The site on this target, a helix-turn-helix transcriptional regulator from Actinomycetes, poses a problem of mixed chemistry. Alanines and leucines form a nonpolar helical surface, with arginines and acidic residues among and around them. A binder has to cover that surface while accommodating charges of both signs.

Target sequence: MRRAQHPEVGEITLTGVMAALSDPIRVGVVRVLADGRERGWGDLRAPVAKSTLSHHLRVLRDAGLTRTRQEGTRCFVTLRREELRGRYPGLLEAVLAAAEDEDVGHQVGVRDDAPPSASGGGSS

The starting binder, a nanobody of 115 residues: QLQLVESGGGLVQAGGSMRLSCAASRNVIFYRLGWHRQAPGKQRELVAKIFLGFPNYADSVKGRFTISRDNTKNTVYLQMNSLKVEDTAVYYCAARDFEIRQTYWGQGTQVTVSS

Structure prediction before any mutation:
Amino acid sequence: MRRAQHPEVGEITLTGVMAALSDPIRVGVVRVLADGRERGWGDLRAPVAKSTLSHHLRVLRDAGLTRTRQEGTRCFVTLRREELRGRYPGLLEAVLAAAEDEDVGHQVGVRDDAPPSASGGGSS
Amino acid sequence: QLQLVESGGGLVQAGGSMRLSCAASRNVIFYRLGWHRQAPGKQRELVAKIFLGFPNYADSVKGRFTISRDNTKNTVYLQMNSLKVEDTAVYYCAARDFEIRQTYWGQGTQVTVSS
Repeated sequence: MRRAQHPEVGEITLTGVMAALSDPIRVGVVRVLADGRERGWGDLRAPVAKSTLSHHLRVLRDAGLTRTRQEGTRCFVTLRREELRGRYPGLLEAVLAAAEDEDVGHQVGVRDDAPPSASGGGSS
Repeated sequence: QLQLVESGGGLVQAGGSMRLSCAASRNVIFYRLGWHRQAPGKQRELVAKIFLGFPNYADSVKGRFTISRDNTKNTVYLQMNSLKVEDTAVYYCAARDFEIRQTYWGQGTQVTVSS
């Protein structure tokens, strides 16, 4: 086994988190997972090859942003939202707000999620 | 779930001042809070927003309006100075939850500026 697949929350570093978030696809994945729901790796849509998406998911896992659960041949991912809030209060929320304002990672979506609603919670 | 209740609206003469308040039913420290307005026959527009102590304003109100918040009271304020007839609108409090991509709205408070 390589280094621990999921760092303990105390092993997460600010520079590791920032490096993991320095890519628009990885920001998009975090945005999709921000509601706390577990998603299958195959249910994530992004404009990159599947191997590239898998690489991004491993980068997020190794940085401590996500947790991957394997079930047979399928992998599922969640955001370590509460642990990140405890470790870096306000950081995740600031990233999400800035990403929304600049439309960073908008090309990442979820296959089985409800279609975006024009009037779901209103804009802004 | 999250409830927002506006207060402070009413009738004011042009050049006057008014302060709006919006009380949230629970902790909103990590929400973007804001004020929007809708004049008759117009679409709702952003007036001001504040996130983690950083305000932002529509050009039409910059220098005249000030948004602020009191986190101990879960309350956001809009101080409106040098009011113009064009500021007449229903003003709505908003709170944006970026995690679920949902905006919560208050019921609105009427502001009427008479000449």

Every structure and every verdict on binding here comes from prediction, not measurement. Numbering runs sequentially along each chain and follows no antibody scheme. All substitutions are in the binder, and each variant is built on the best design so far.

## Variant 1

F30Y+I100T changes a CDR1 ring lying against target G90 and E93 and a CDR3 isoleucine touching target D35. Given this pair, predicted binding drops, and the starting design stays. The variant cannot be placed reliably on the target, so no contacts show which of the more polar side chains matters.

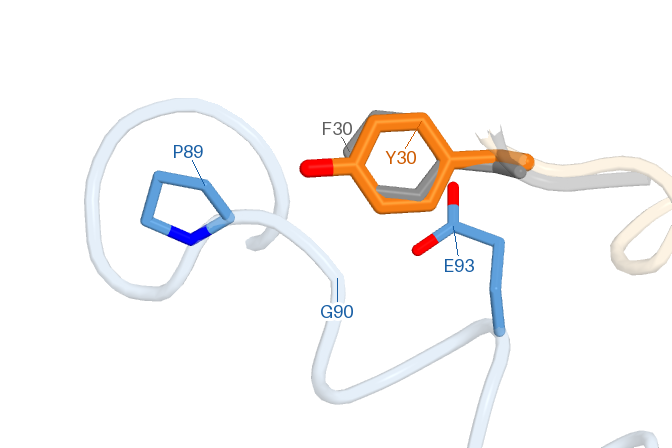
F30Y is overlaid on the earlier pose near target P89, G90 and E93, with the old side chain gray, the new one orange and target residues blue. Dashes in these pictures mark polar contacts in a single prediction; the text goes by what most predictions agree on, which may be fewer bonds.

## Variant 2

In F30Y+R32F+F51Y+R96L, binder F30 and F51 gain hydroxyls, the latter where it covers target E93, A94 and A97. The two replaced arginines form salt bridges with target D101 and E100. After these substitutions, modelled affinity is lower, and none is kept. The pose is uncertain; losing both bridges may contribute, but their effect is not isolated.

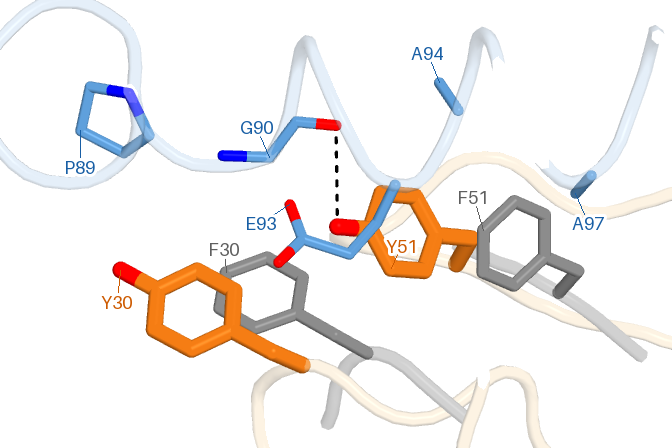
F30Y and F51Y appear beside target P89, G90, E93, A94 and A97.

## Variant 3

F30H+T103H replaces the ring over target G90 and E93, along with a threonine that only grazes target G121 and S124. The pair is predicted to make the nanobody bind worse and is set aside. No dependable pose emerges, though the smaller, more polar histidine may pack less well than binder F30.

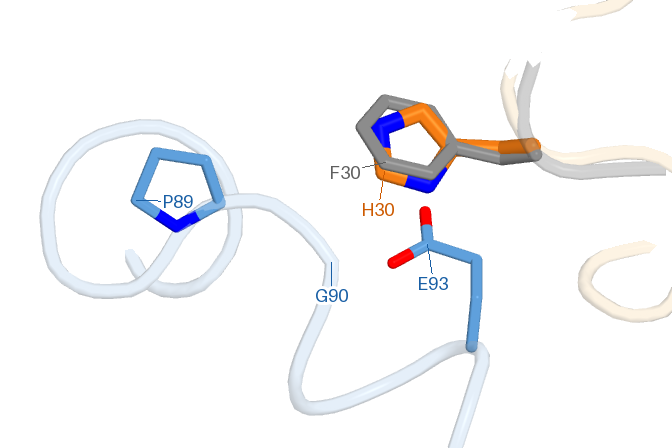
F30H is overlaid on the earlier pose near target P89, G90 and E93.

## Variant 4

F51Y+L52N+E99Q alters two CDR2 residues by target A94, which L52 only brushes, and a CDR3 glutamate. Binder E99 touches target A34, forms salt bridges with target R81 and R85, and shares a backbone hydrogen bond with target D35, but also sits near the negative charge of target E93.

The computed effect on binding is a reduction, so the starting design stands. Glutamine would remove both the bridges and the repulsion, but without a settled pose the balance is unclear.

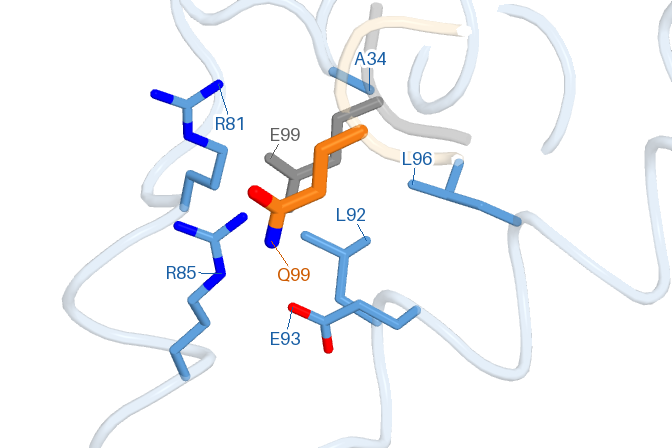
E99Q is overlaid on the earlier pose among target A34, R81, R85, L92, E93 and L96.

## Variant 5

F30Y+Y31I+L33M is confined to CDR1, where F30 meets target G90 and E93 and the other two residues make no lasting contact. Should the binder carry these changes, its affinity is expected to fall, so they are dropped. Its placement is unresolved, and an altered loop shape is only one possible cause.

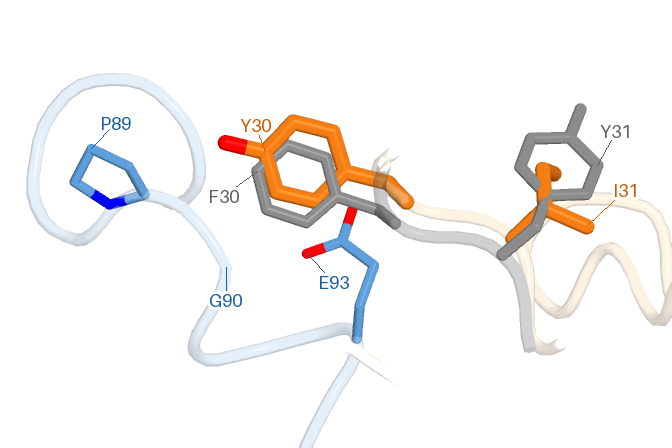
F30Y and Y31I are shown with target P89, G90 and E93.

## Variant 6

F51W+F98Y+E99D+R101L enlarges the rings that meet at target A97, with F98 also covering target L96 and E100. It also shortens the glutamate paired with target R81 and R85 and removes a positive charge near target R31. Modelled binding drops, and the set is discarded. No reliable pose results; crowding by the rings or the shorter reach of aspartate could be responsible.

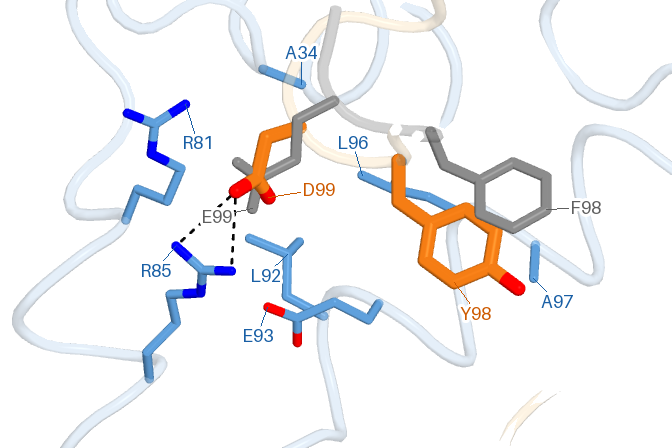
E99D and F98Y appear among target A34, R81, R85, L92, E93, L96 and A97.

## Variant 7

F51E+R96Y+F98H+R101D replaces both rings on target A97, the arginine paired with target E100 and the arginine near target R31. Afterward, predicted affinity is lower, and the starting design remains. The binding geometry is uncertain, but a glutamate at binder position 51 would plausibly be a poor neighbour for target E93 and the adjacent alanines.

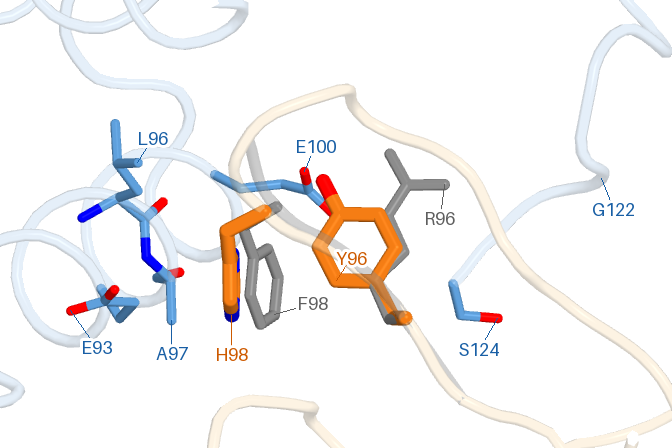
F98H and R96Y are overlaid on the earlier pose near target E93, L96, A97 and E100.

## Variant 8

R32G+F98K+Q102H removes the bridge to target D101, puts a charge where a ring covers target L96, A97 and E100, and changes a glutamine with no stable contact. The combination makes the design bind worse in the prediction and is not retained. No clear pose forms, though lysine seems ill suited to the nonpolar part of that patch.

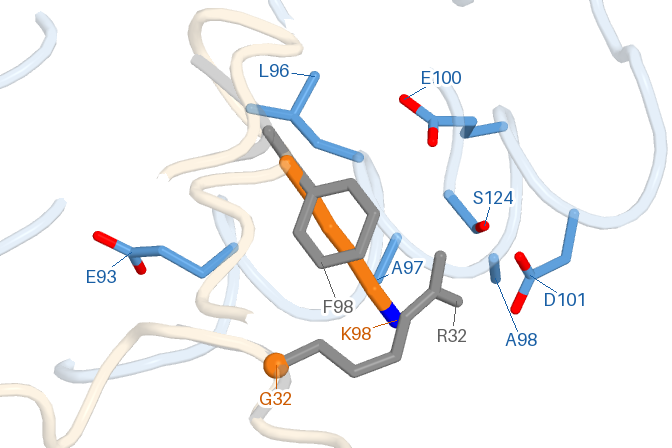
F98K and R32G are overlaid on the earlier pose near target L96, A97, E100 and D101.

## Variant 9

F98V+E99Y shrinks the residue on target L96, A97 and E100 and replaces the glutamate lying among target R81, R85 and E93. Judged against the starting design, the predicted effect on binding is an improvement, and this becomes the best design so far.

The pose shifts. Binder V98 rests on target E93, L96 and A97, and binder R32 now reaches A97 too. Binder Y99 fits against target A34, R81, L92, E93 and L96 and hydrogen-bonds to E93. Tyrosine probably suits this spot because its ring covers the leucines while its hydroxyl can partner an acid that glutamate would repel. Valine may allow the adjustment, so the credit belongs to the pair.

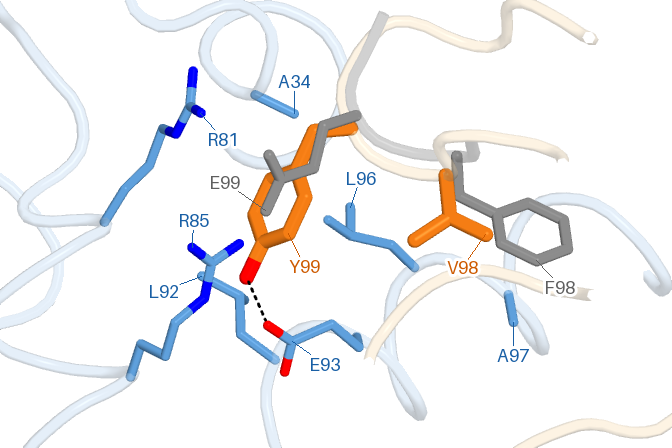
E99Y and F98V appear among target A34, R81, R85, L92, E93, L96 and A97.

## Variant 10

F30Y+I100L changes the ring now touching target R85, P89, G90 and E93, and the isoleucine on target D35. With this pair, affinity is expected to hold about steady, and the best design so far is unchanged. Binder Y30 keeps the ring's contacts except P89, and L100 still meets target D35, which suggests that both conservative swaps are tolerated.

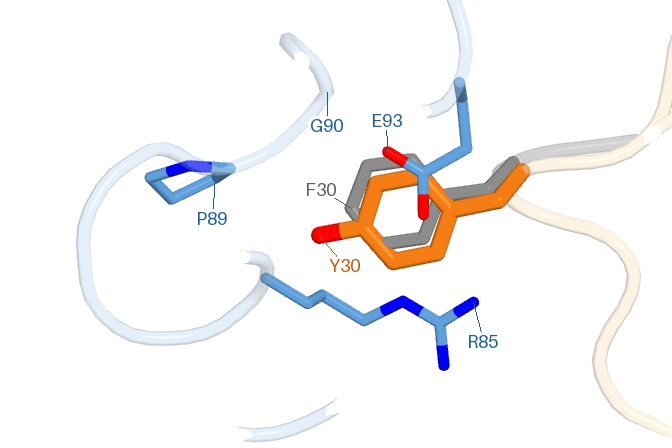
F30Y is shown beside target R85, P89, G90 and E93.

## Variant 11

V98I+Y99A+I100V+R101I rewrites the CDR3 stretch that spans target A97 to D35 and R31, including the tyrosine bonded to target E93. Computed binding drops sharply, and nothing carries forward. The variant has no trustworthy pose. Alanine can supply neither the ring nor its hydrogen bond, a likely cost, although three other changes accompany it.

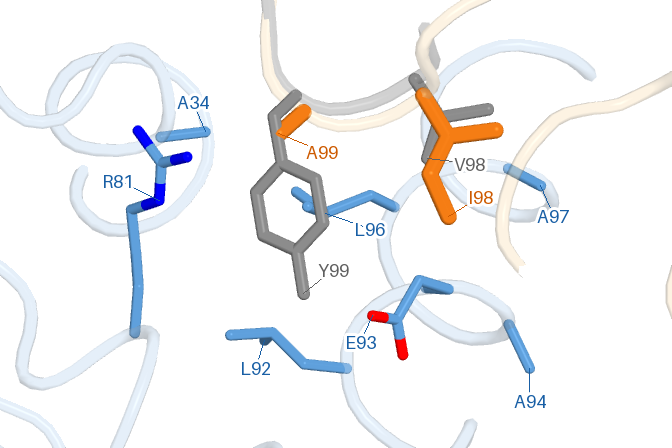
Y99A and V98I are overlaid on the earlier pose near target A34, R81, L92, E93, L96 and A97.

## Variant 12

F30Y+L33M+F54K+R96Y changes the ring by target G90, two residues without persistent contacts, and the arginine bridging to target E100. After these substitutions, predicted affinity is higher, and all four enter the best design so far.

The pose moves again. Binder Y96 lies against target E100 and hydrogen-bonds to it, while Y30 touches target R85, G90 and E93. Binder Y99 adds packing and a hydrogen bond with target R85, L52 takes over target A94 from F51, and R32 loses target A97 and D101. The new packing may outweigh the lost salt bridges, but no single substitution can be credited.

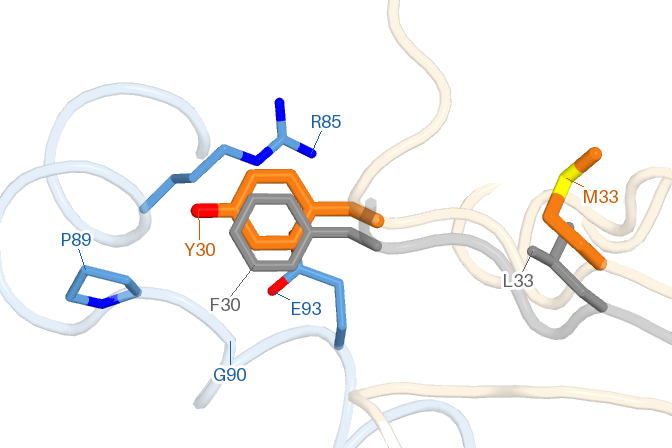
F30Y and L33M are shown with target R85, P89, G90 and E93.

## Variant 13

I29K+Y96R+V98F+Y99E changes a noncontacting isoleucine and reverts three residues, which touch target E100, E93 and the patch around L92, respectively. The set is predicted to make the nanobody bind far worse and is rejected.

Salt bridges return with target R81, R85, E100 and D101. However, binder E99 gives up the tyrosine's contacts with target L92 and L96 and again faces the like charge of target E93. Ion pairs, which carry a cost for shedding water, apparently fail to replace what the tyrosines provide.

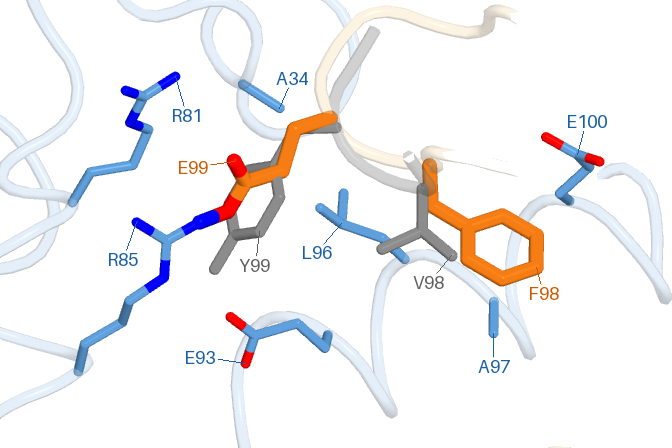
Y99E and V98F appear among target A34, R81, R85, E93, L96, A97 and E100.

## Variant 14

Y96R+Y99E reverts only the tyrosines that hydrogen-bond to target E100 and to target R85 and E93. The modelled effect is a large reduction in binding, so both tyrosines stay. No firm pose is found. Since binder V98 is still present, valine evidently cannot sustain the interface without this pair.

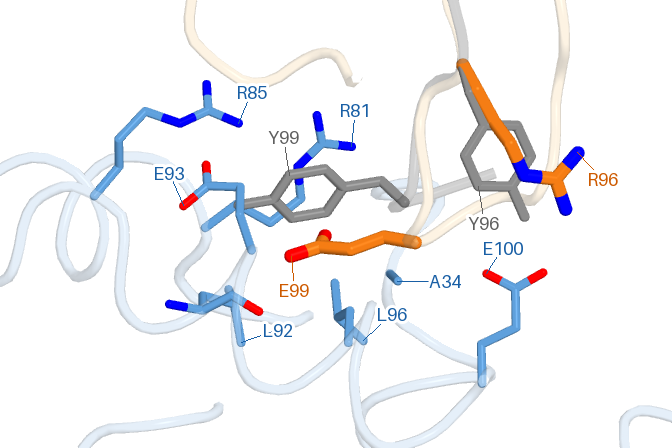
Y99E and Y96R are overlaid on the earlier pose near target R81, R85, L92, E93, L96 and E100.

## Variant 15

I29E+R32L+P55T changes three residues that have no consistent target contact at this stage. Should the binder carry them, its affinity is predicted to rise, and the variant becomes the best design so far.

None of the new side chains makes a lasting contact either, and binder Y99 loses its hold on target R85. The contacts do not explain the gain; an indirect effect on loop shape is possible.

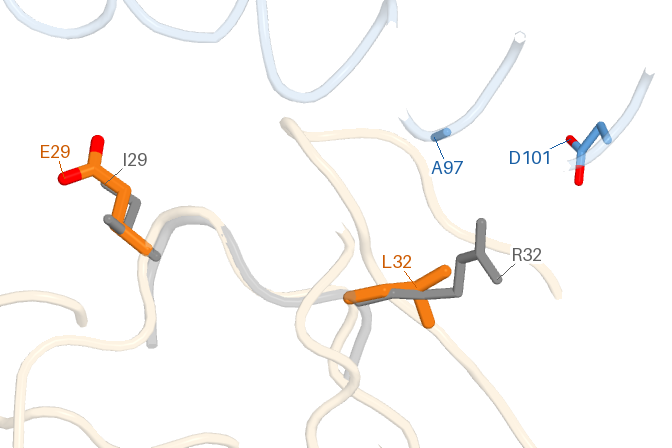
R32L and I29E are shown with target A97 and D101.

## Variant 16

Y30L+I100L replaces the ring spanning target R85, P89, G90 and E93, and the isoleucine against target D35. Computed affinity is lower afterward, and the pair is left behind.

Binder L30 reaches only target E93, while L100 keeps target D35 and Y99 regains contact with target R85. Because I100L appears tolerated in variant 10, losing the broad ring at position 30 is the likelier cause.

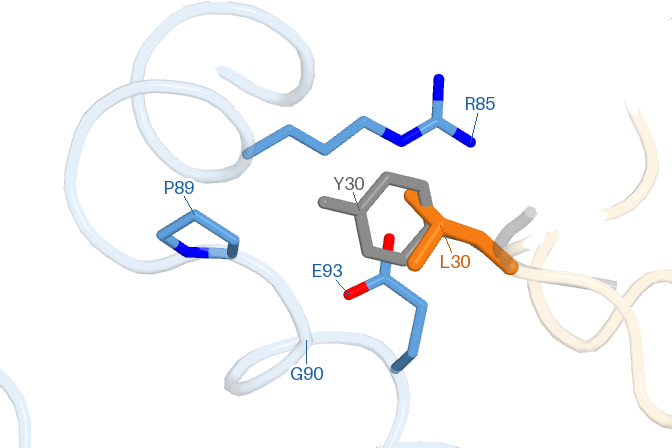
Y30L is shown beside target R85, P89, G90 and E93.

## Variant 17

E29K+L32R+Y99E+I100T makes two noncontacting positions positive and replaces the tyrosine on target L92, E93 and L96 and the isoleucine on target D35. These changes make the design bind far worse in the model, and none is adopted. The pose is undetermined, but the result agrees with the other variants that restore binder E99.

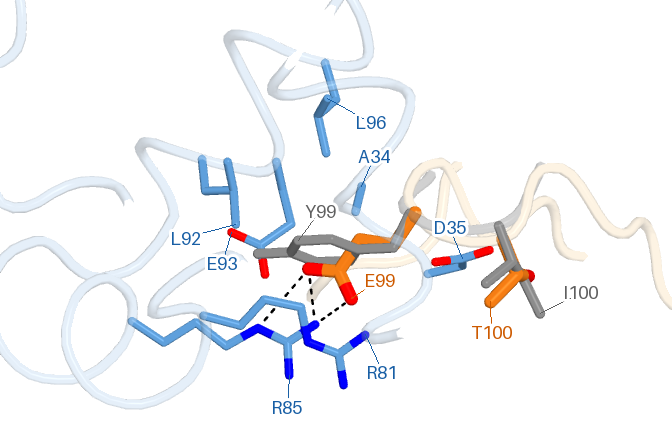
Y99E and I100T appear among target A34, D35, R81, R85, L92, E93 and L96.

## Variant 18

Y99W+I100N enlarges the ring bonded to target E93 and makes the residue on target D35 polar. Against the best design so far, the predicted effect on binding is a reduction, and neither is kept.

Binder W99 retains the tyrosine's contacts and adds target L79, R85 and a backbone hydrogen bond with D35. Binder F51 and V98 also gain target A94 and A97, respectively. Yet N100 only skims the target, Y30 loses target R85, and R101 loses target E100. Weaker packing at position 100 or displacement by the larger ring could outweigh the additions.

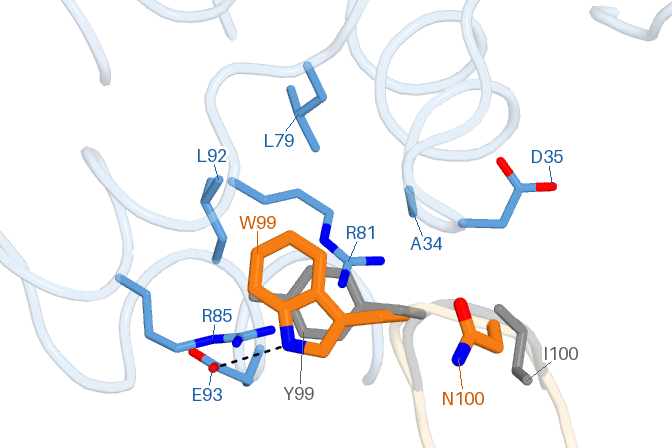
Y99W and I100N appear among target A34, D35, L79, R81, R85, L92 and E93.

## The resulting design

Variant 15 is the best overall, with far better predicted binding than the start and a moderately confident modelled interface. It carries I29E+F30Y+R32L+L33M+F54K+P55T+R96Y+F98V+E99Y.

Final sequence: QLQLVESGGGLVQAGGSMRLSCAASRNVEYYLMGWHRQAPGKQRELVAKIFLGKTNYADSVKGRFTISRDNTKNTVYLQMNSLKVEDTAVYYCAAYDVYIRQTYWGQGTQVTVSS

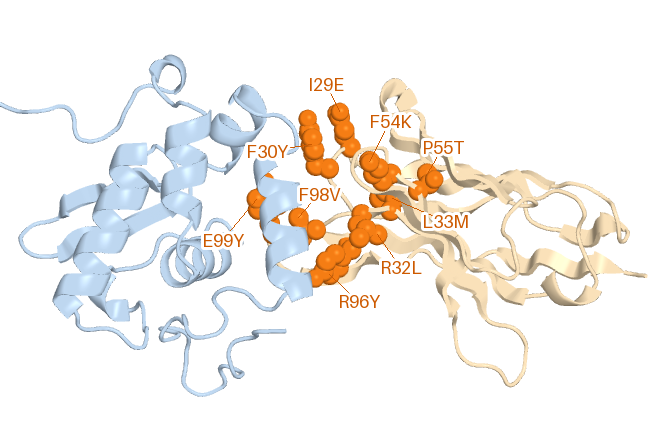
The final complex shows the target in pale blue and the binder in pale orange, with side chains that differ from the start as orange spheres.

## What this target wants

The predictions favor aromatic side chains that cover the target helix while hydrogen-bonding to its glutamates. Binder Y99 is central, lying against target A34, R81, L92 and L96 and bonding to E93. Binder Y96 similarly partners target E100, and a compact V98 sits on target E93 and L96. These preferences are inferred from substitutions made in groups.

Around that core, the favored binder has phenylalanine or tyrosine at position 30 over target G90 and E93, nonpolar F51 and L52 by target A97 and A94, and isoleucine or leucine at position 100 against target D35.

The predictions disfavor combinations that put an acid or alanine at binder position 99, a charge at 51 or 98, leucine or histidine at 30, or a small polar residue at 100. They also argue against trading the tyrosines for salt bridges, and extra contacts from a larger ring do not guarantee better predicted binding.